# Designing a minibinder for an HTH iclR-type domain-containing protein

The target is an HTH iclR-type domain-containing protein.

Target sequence: MKPAQPNQSLIDGLACLQALTAHAQPIGSRELGRMLDLEPTRVNRLLKTLAYVGLAQQDAQRKYLPGPGIHVLAAQSMRGSGLFRRAIDPLGELFDLELQVAMGVLWGDEVCYLYHVSPGDTPGQGLGREPLYPAALSGVGQALLAEMTDEQVTDLYEGPESGRHVIVPPAPVKLSGRGGLLPALKRARKQGYALSTTPESGGDRTLAIVLPGTPDVAIGVAGQFDDASVPMLLGRLRATATEIDTAGPA

Starting binder sequence: MTNEEVLAFLQKIRQEALDFTITIEALKEADKVLEELKESTESEVVIYQASKLQIVARKAIRTGKIDGLLKKLSYQANKVIIFLQRPIDFLKRQ

The two are predicted to dock like this:
Amino acid sequence: MKPAQPNQSLIDGLACLQALTAHAQPIGSRELGRMLDLEPTRVNRLLKTLAYVGLAQQDAQRKYLPGPGIHVLAAQSMRGSGLFRRAIDPLGELFDLELQVAMGVLWGDEVCYLYHVSPGDTPGQGLGREPLYPAALSGVGQALLAEMTDEQVTDLYEGPESGRHVIVPPAPVKLSGRGGLLPALKRARKQGYALSTTPESGGDRTLAIVLPGTPDVAIGVAGQFDDASVPMLLGRLRATATEIDTAGPA
Amino acid sequence: MTNEEVLAFLQKIRQEALDFTITIEALKEADKVLEELKESTESEVVIYQASKLQIVARKAIRTGKIDGLLKKLSYQANKVIIFLQRPIDFLKRQ
């Protein structure tokens, strides 16, 4: 929800920070201003402020790049919530299914997979950079979108603020009608899980749920399985979700 | 165009956006290349990511202004490149 009186300096500062983290090379304030259509003087003050608090830093040519504070915030967030610590072993127990195992969160119209492994991977291979993936095309993404109302999903893809949190705004998706996203999300809410098919991979399917204690996080399995396997797989996913939820707050 | 030619073209677009040398004429060509890509691929991810890039390019074409769109262009061109380079087996890692 848009606040009544948004702080524009904070919005612009966070936009600068996100652009730094997504940029391949260090960048100057004049260049970043051009990239974001912000005045160079304003960007310079924002970047200096971000550097003062450690979220940005300057190199030898006085160009800006992400600072170590970003790593500190990420480590403290993951340590404070305990999400990875609580999740890694329960997710590892799903490896005997010979399916992909994933955990993800939404960022705008995309899923960031915090954990994603395939059969034959080691656990360390699941922790790494993956490109953000379209949520509407992801079973994990659909489980997460199903926690939103139809109005919130519509606003995400078609609303006047649809691009505020992401570098590039969402592309059009079919929201209503046969094969539309909103009917798929209504089915997911009603049945308590998302189930999707990826035709490009020979009909691989994804079964996903949110963590009931942390419904902004979803877990799922993907691969070849039939409808008869869904109750067993769902039971395994729900048991895993319970282990993740109870390990943290207890 | 072949997938190799599309990849080379998108890499040029990404680099020109990063170098601040991208032109409206290059973006008009990109719109055409991306439309052909979407018509030739069965990958829903590639179609979605290409559509995102087209939206940004078309905004620049319509307004005649590239400033404010350079990060969006470089970022999204990179996304299309990534999903084009990964074979269909990449989707199994979802």

Every structure and binding outcome here is computed, and none has been measured.

1. The first candidate carries L69M, and it is predicted to perform on par with the starting design. Leucine and methionine both just graze the target's M35 from this binder loop, so the swap trades similar greasy side chains at the rim. Elsewhere, the binder's K72 loses a hydrogen bond and its R93 gains a salt bridge. The starting design remains the current lead.

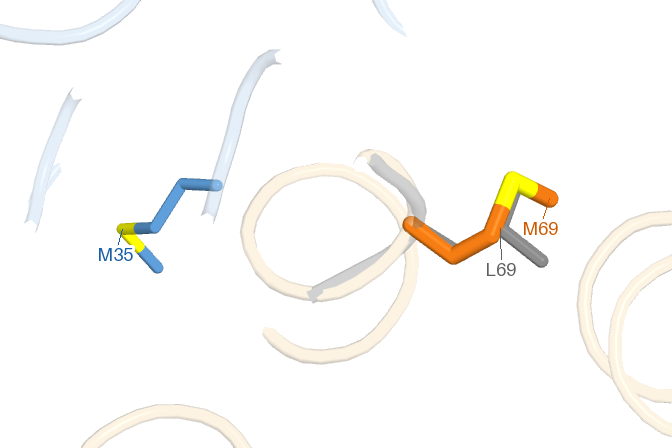
L69M beside the target's M35, with the old side chain in gray, the new one in orange and target residues in blue. The close-ups each come from a single predicted structure, whose polar contacts are dashed; the text counts only contacts that most of the models share.

2. Per the model, K71F and F90R together probably enhance recognition of the target. In the binder's fourth helix, K71 lies against the target's A22 and M35 and hydrogen-bonds to the A22 backbone. Phenylalanine gives up that bond but also reaches A19, L36 and I167, a nonpolar patch well suited to a ring. R90 keeps the old phenylalanine's contact with the target's Y133 and loses P131. The wider packing at position 71 is a plausible cause, though neither mutation is tested alone. This candidate becomes the current lead.

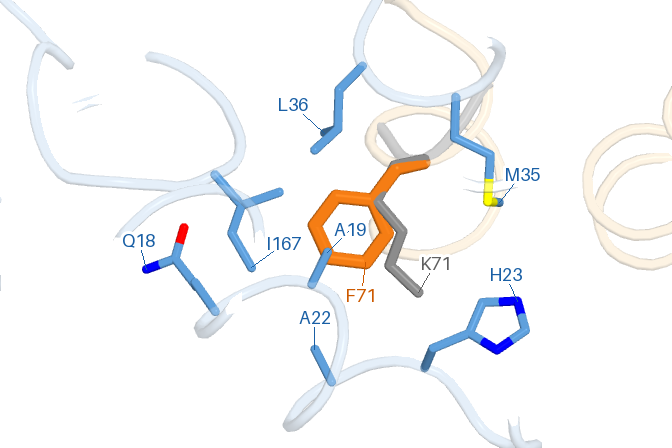
K71F among the target's A19, A22, M35, L36 and I167.

3. The Y48L variant is predicted to bind far less avidly than the current lead. From the binder's third helix, Y48 packs against the target's P134, A171 and V173 and hydrogen-bonds to D109 and the A171 backbone. Leucine still touches P134 and A171 and picks up L137, but it misses V173 and has no hydroxyl to offer. The site seems to need tyrosine's reach and polar tip as well as its greasiness. Y48 stays.

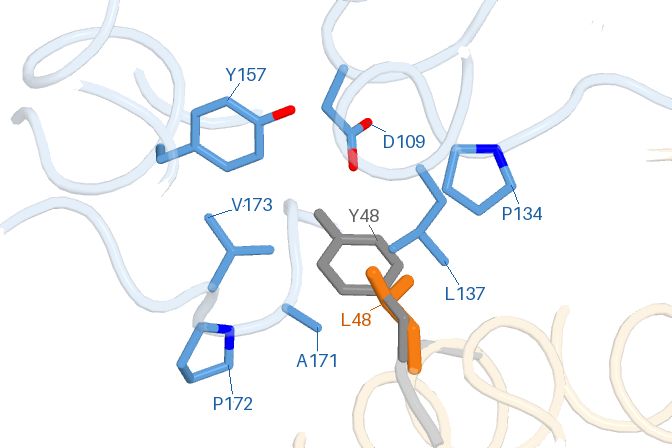
Y48L with the target's D109, P134, L137, A171 and V173.

4. Introducing R86Q and R90K leaves predicted affinity about the same. In the fourth helix, the binder's R86 forms a salt bridge with the target's E130, whereas neutral glutamine only brushes P131. R90 rests on the target's Y133, and lysine finds no lasting partner. Those arginine contacts appear dispensable, but with nothing gained, the current lead stands.

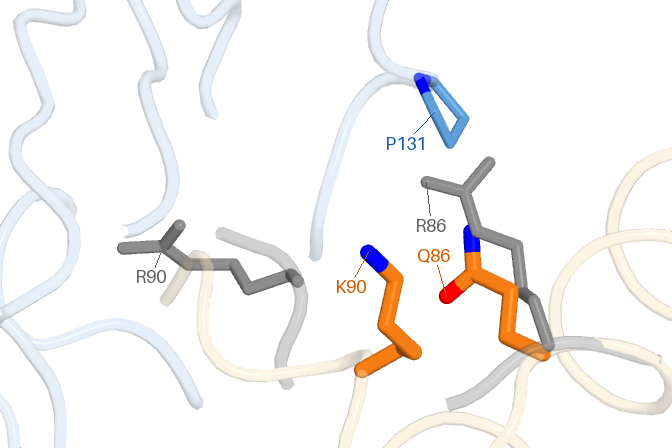
R86Q and R90K near the target's P131, with the old binder laid onto the new pose.

5. With S43A, the binder performs about as well as the current lead in the prediction. Serine and alanine both sit against the target's E200 from a binder loop, which suggests the hydroxyl adds little. The mutation is not kept.

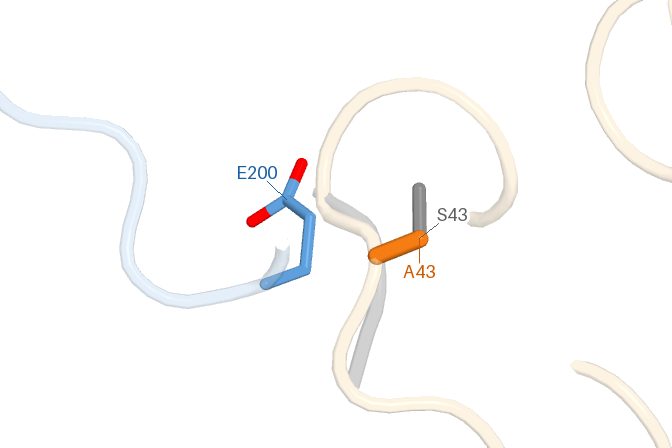
S43A next to the target's E200.

6. K72M probably leaves recognition intact, according to the model. The binder's K72, in the fourth helix, packs against the target's I167 and V168 and hydrogen-bonds to the I167 backbone. Methionine retains only the V168 contact, and the binder's V56 also slips away from V168. The lysine's hydrogen bond therefore looks optional. The current lead is unchanged.

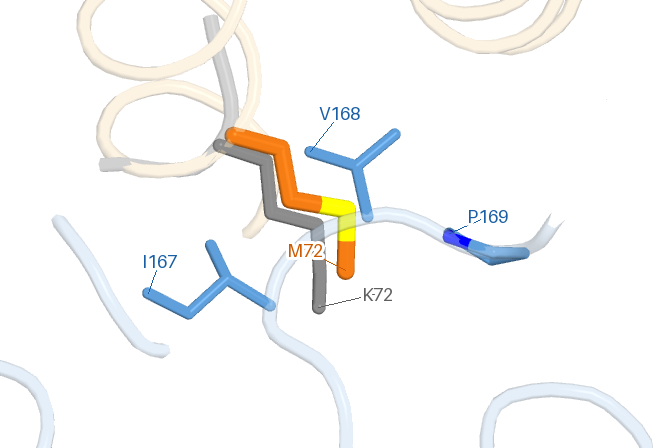
K72M alongside the target's I167, V168 and P169.

7. A candidate combining Y48S, Y75N and K79Q is expected to bind far less avidly than the current lead. The model cannot place it reliably on the target, so only the old contacts can guide us. Serine is too short to fill in for Y48, asparagine lacks the ring that Y75 lays on the target's A22 and I167, and glutamine lacks the charge that pairs K79 with the target's E110. Given Y48L, losing that tyrosine might be enough, but the effects cannot be separated. All three mutations are dropped.

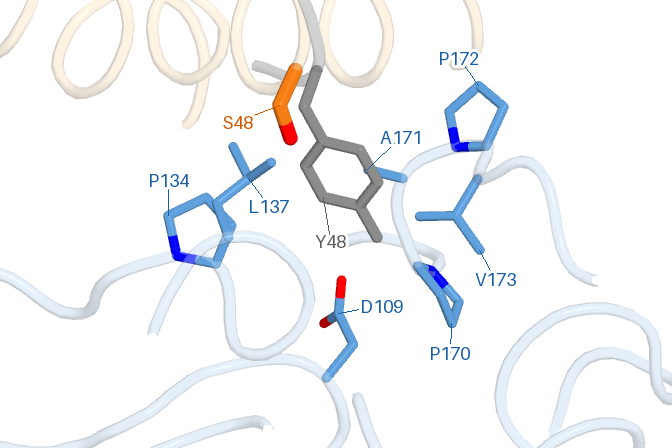
Y48S with the target's D109, P134, A171 and V173.

8. Putting L69F into the binder leaves its computed affinity essentially unchanged. Like leucine and methionine in this loop position, phenylalanine only skims the target's M35, so the extra bulk seems to find nothing to fill. The binder's K72 again loses its hydrogen bond with no evident net cost. L69 stays.

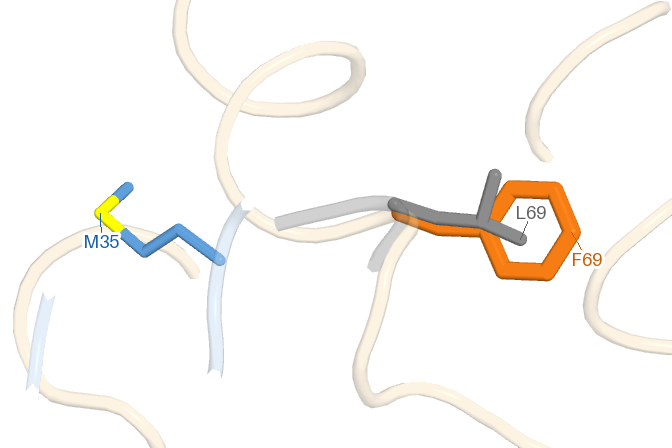
L69F beside the target's M35.

9. The R93K variant is predicted to match the current lead. Near the end of the binder's last helix, R93 forms a salt bridge with the target's D121. Lysine keeps the charge but loses the pairing and makes only glancing contact with S118. This outlying bridge apparently contributes little, and the current lead carries on.

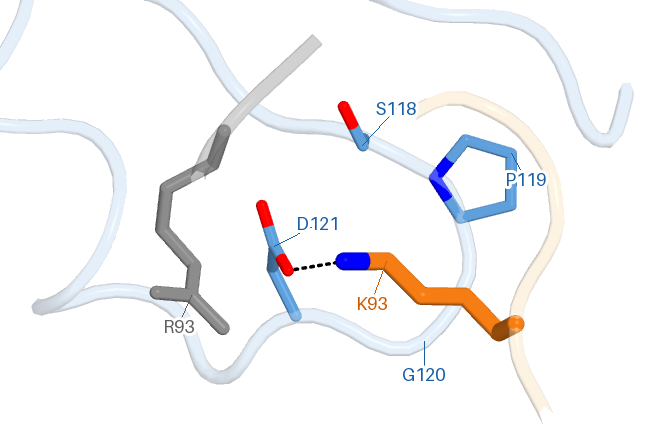
R93K near the target's S118 and D121, with the old binder laid onto the new pose.

10. The model suggests that D67S has little effect on recognition. In the current lead, this loop aspartate lies at the fringe of the target's R34 and D37, one opposite in charge and one alike. Serine stays faintly in touch with D37 alone. Removing the charge seems to neither break nor create anything substantial, and the mutation is set aside.

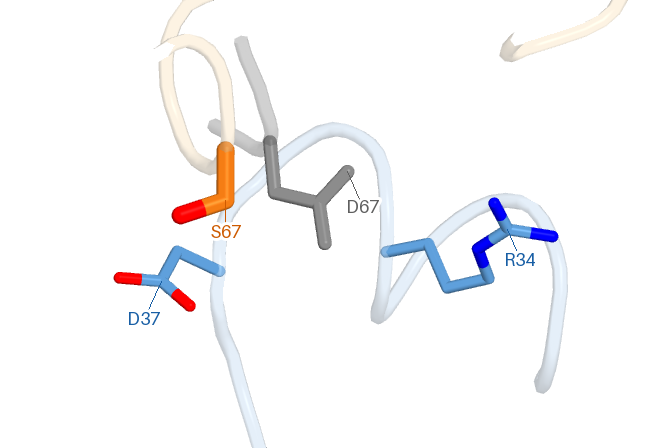
D67S with the target's R34 and D37.

11. The P87Y variant is predicted to bind more avidly than the current lead. The binder's P87, in the fourth helix, has no consistent contact, while the larger tyrosine reaches the target's E200. Nearby, the binder's R86 now packs against the target's P131, and its R90 against S201. The gain may come from this added surface, or from relieving a helix of a proline, which cannot donate a backbone hydrogen bond. This is the new current lead.

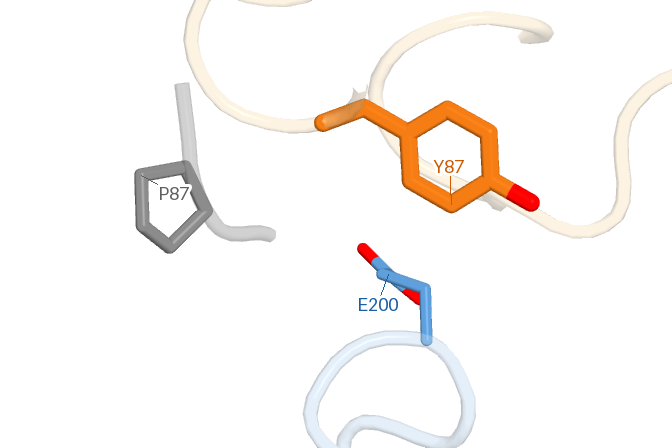
P87Y by the target's E200, with the old binder laid onto the new pose.

12. Introducing K52E, Y75E and K79F sharply decreases predicted affinity, and no dependable bound structure emerges. In the current lead, the binder's K52 forms salt bridges with the target's D109 and E110, and its K79 also pairs with E110. The mutations reverse one of those charges, erase the other and put an acid where Y75 covers the target's A22 and I167. Repulsion from the acidic pair is a reasonable suspect, though no single mutation can be blamed. None is retained.

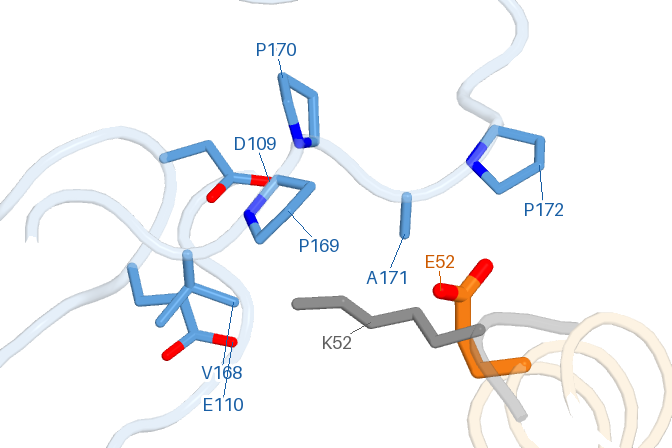
K52E with the target's D109, E110, V168 and A171.

13. The candidate with E39K and S43A performs on par with the current lead in the model. Position 39, in the binder's second helix, has no stable target contact with either charge. S43 now hydrogen-bonds to the target's E200, and alanine loses that bond while keeping the packing. The binder's E44 also ends up near the like charge of E200, without a clear penalty. The current lead holds.

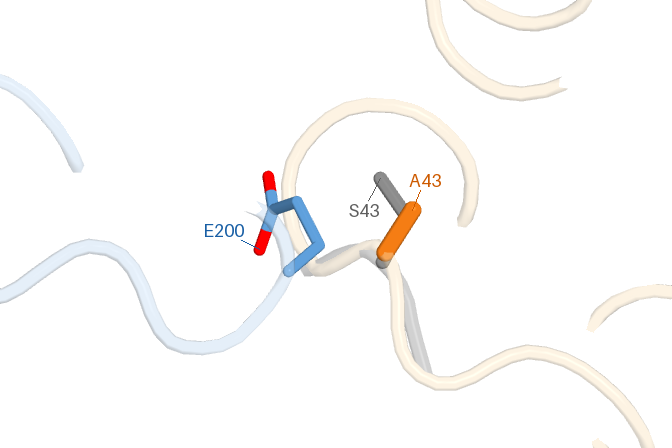
S43A against the target's E200.

14. Together, A17V, Q49N and D67K probably improve recognition, per the model. V17, in the binder's first helix, grazes the target's M35 just as alanine does, and N49, in the third, remains marginal near P134. The clearest change is in the loop, where D67's salt bridge to the target's R34 in the current lead gives way to K67 packing and pairing with D37. The binder's F71 gains a backbone hydrogen bond with the target's M35, while K65 loses its bridge to D37 and G68 its backbone bond to R34. This rearrangement may explain the gain, but D67K is never tested alone. All three mutations join the current lead.

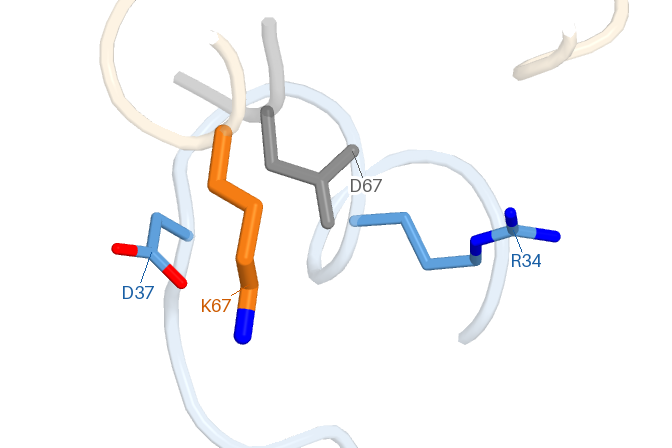
D67K with the target's R34 and D37.

15. A variant with S43H, L70F and K79W is expected to bind less avidly than the current lead. The binder's H43 still touches the target's E200 but lacks serine's hydrogen bond, and F70 rests on M35 as leucine does. In the fourth helix, W79 packs against the target's P131 but gives up lysine's salt bridge to E110 and hydrogen bond to the L132 backbone. The binder's K72 loses its hydrogen bond too. Since earlier candidates tolerate losing the S43 and K72 bonds, K79W is the likeliest culprit, though unproven. The candidate is discarded.

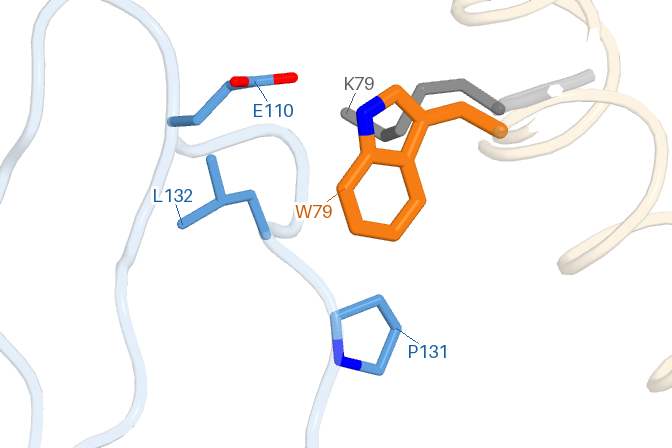
K79W among the target's E110, P131 and L132.

16. Introducing F20L and E42A leaves modelled affinity roughly where it is. The binder's loop residue F20 spreads over the target's E31, R34 and M35, while the smaller leucine reaches only R34. Position 42 hardly meets the target's E200 in either form, and the binder's F71 loses its backbone bond to M35. The contacts do not explain why these losses cost so little. The current lead stays.

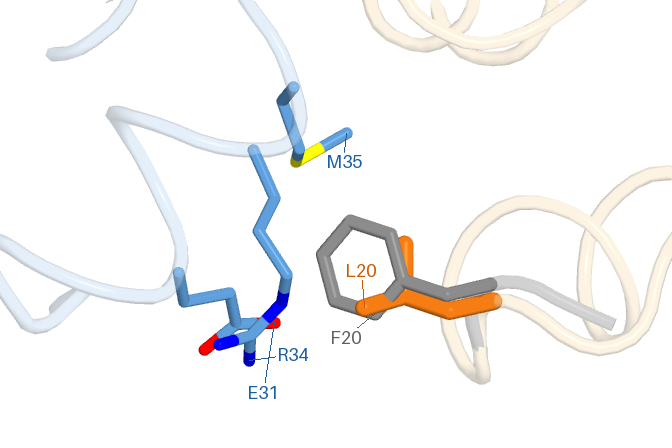
F20L with the target's E31, R34 and M35.

The best design overall is candidate 14, which carries A17V, Q49N, D67K, K71F, P87Y and F90R. It is predicted to bind far better than the starting design, with a confidently modelled interface.

Final binder sequence: MTNEEVLAFLQKIRQEVLDFTITIEALKEADKVLEELKESTESEVVIYNASKLQIVARKAIRTGKIKGLLFKLSYQANKVIIFLQRYIDRLKRQ

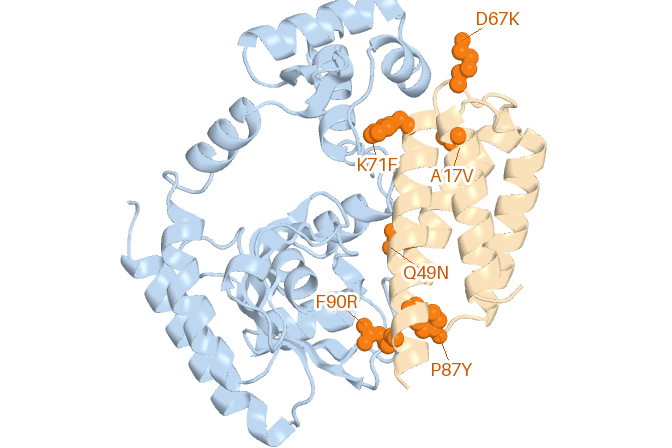
The final complex, with the target in pale blue, the binder in pale orange and side chains that differ from the start as orange spheres.

So what does this target want? The predictions favor an interface carried by the binder's third and fourth helices. The firmest case is tyrosine at position 48, packing against the target's P134, A171 and V173 while hydrogen-bonding to D109. They also favor lysines at binder positions 52 and 79, facing the target's acidic D109 and E110, and aromatic rings at 71 and 75, covering the nonpolar surface around A22 and I167. The evidence for those four comes from combined mutations.

At the edges, the predictions favor tyrosine over proline at binder position 87, although its contact with the target's E200 does not clearly persist in the final design. More tentatively, they favor lysine at 67, opposite the target's D37. Binder positions 20, 39, 42, 69, 72, 86 and 93 tolerate the substitutions tried, as does 43 with alanine. The changes to avoid are shrinking Y48, stripping positive charge from beside the target's acidic pair and replacing Y75 with a small polar or acidic side chain.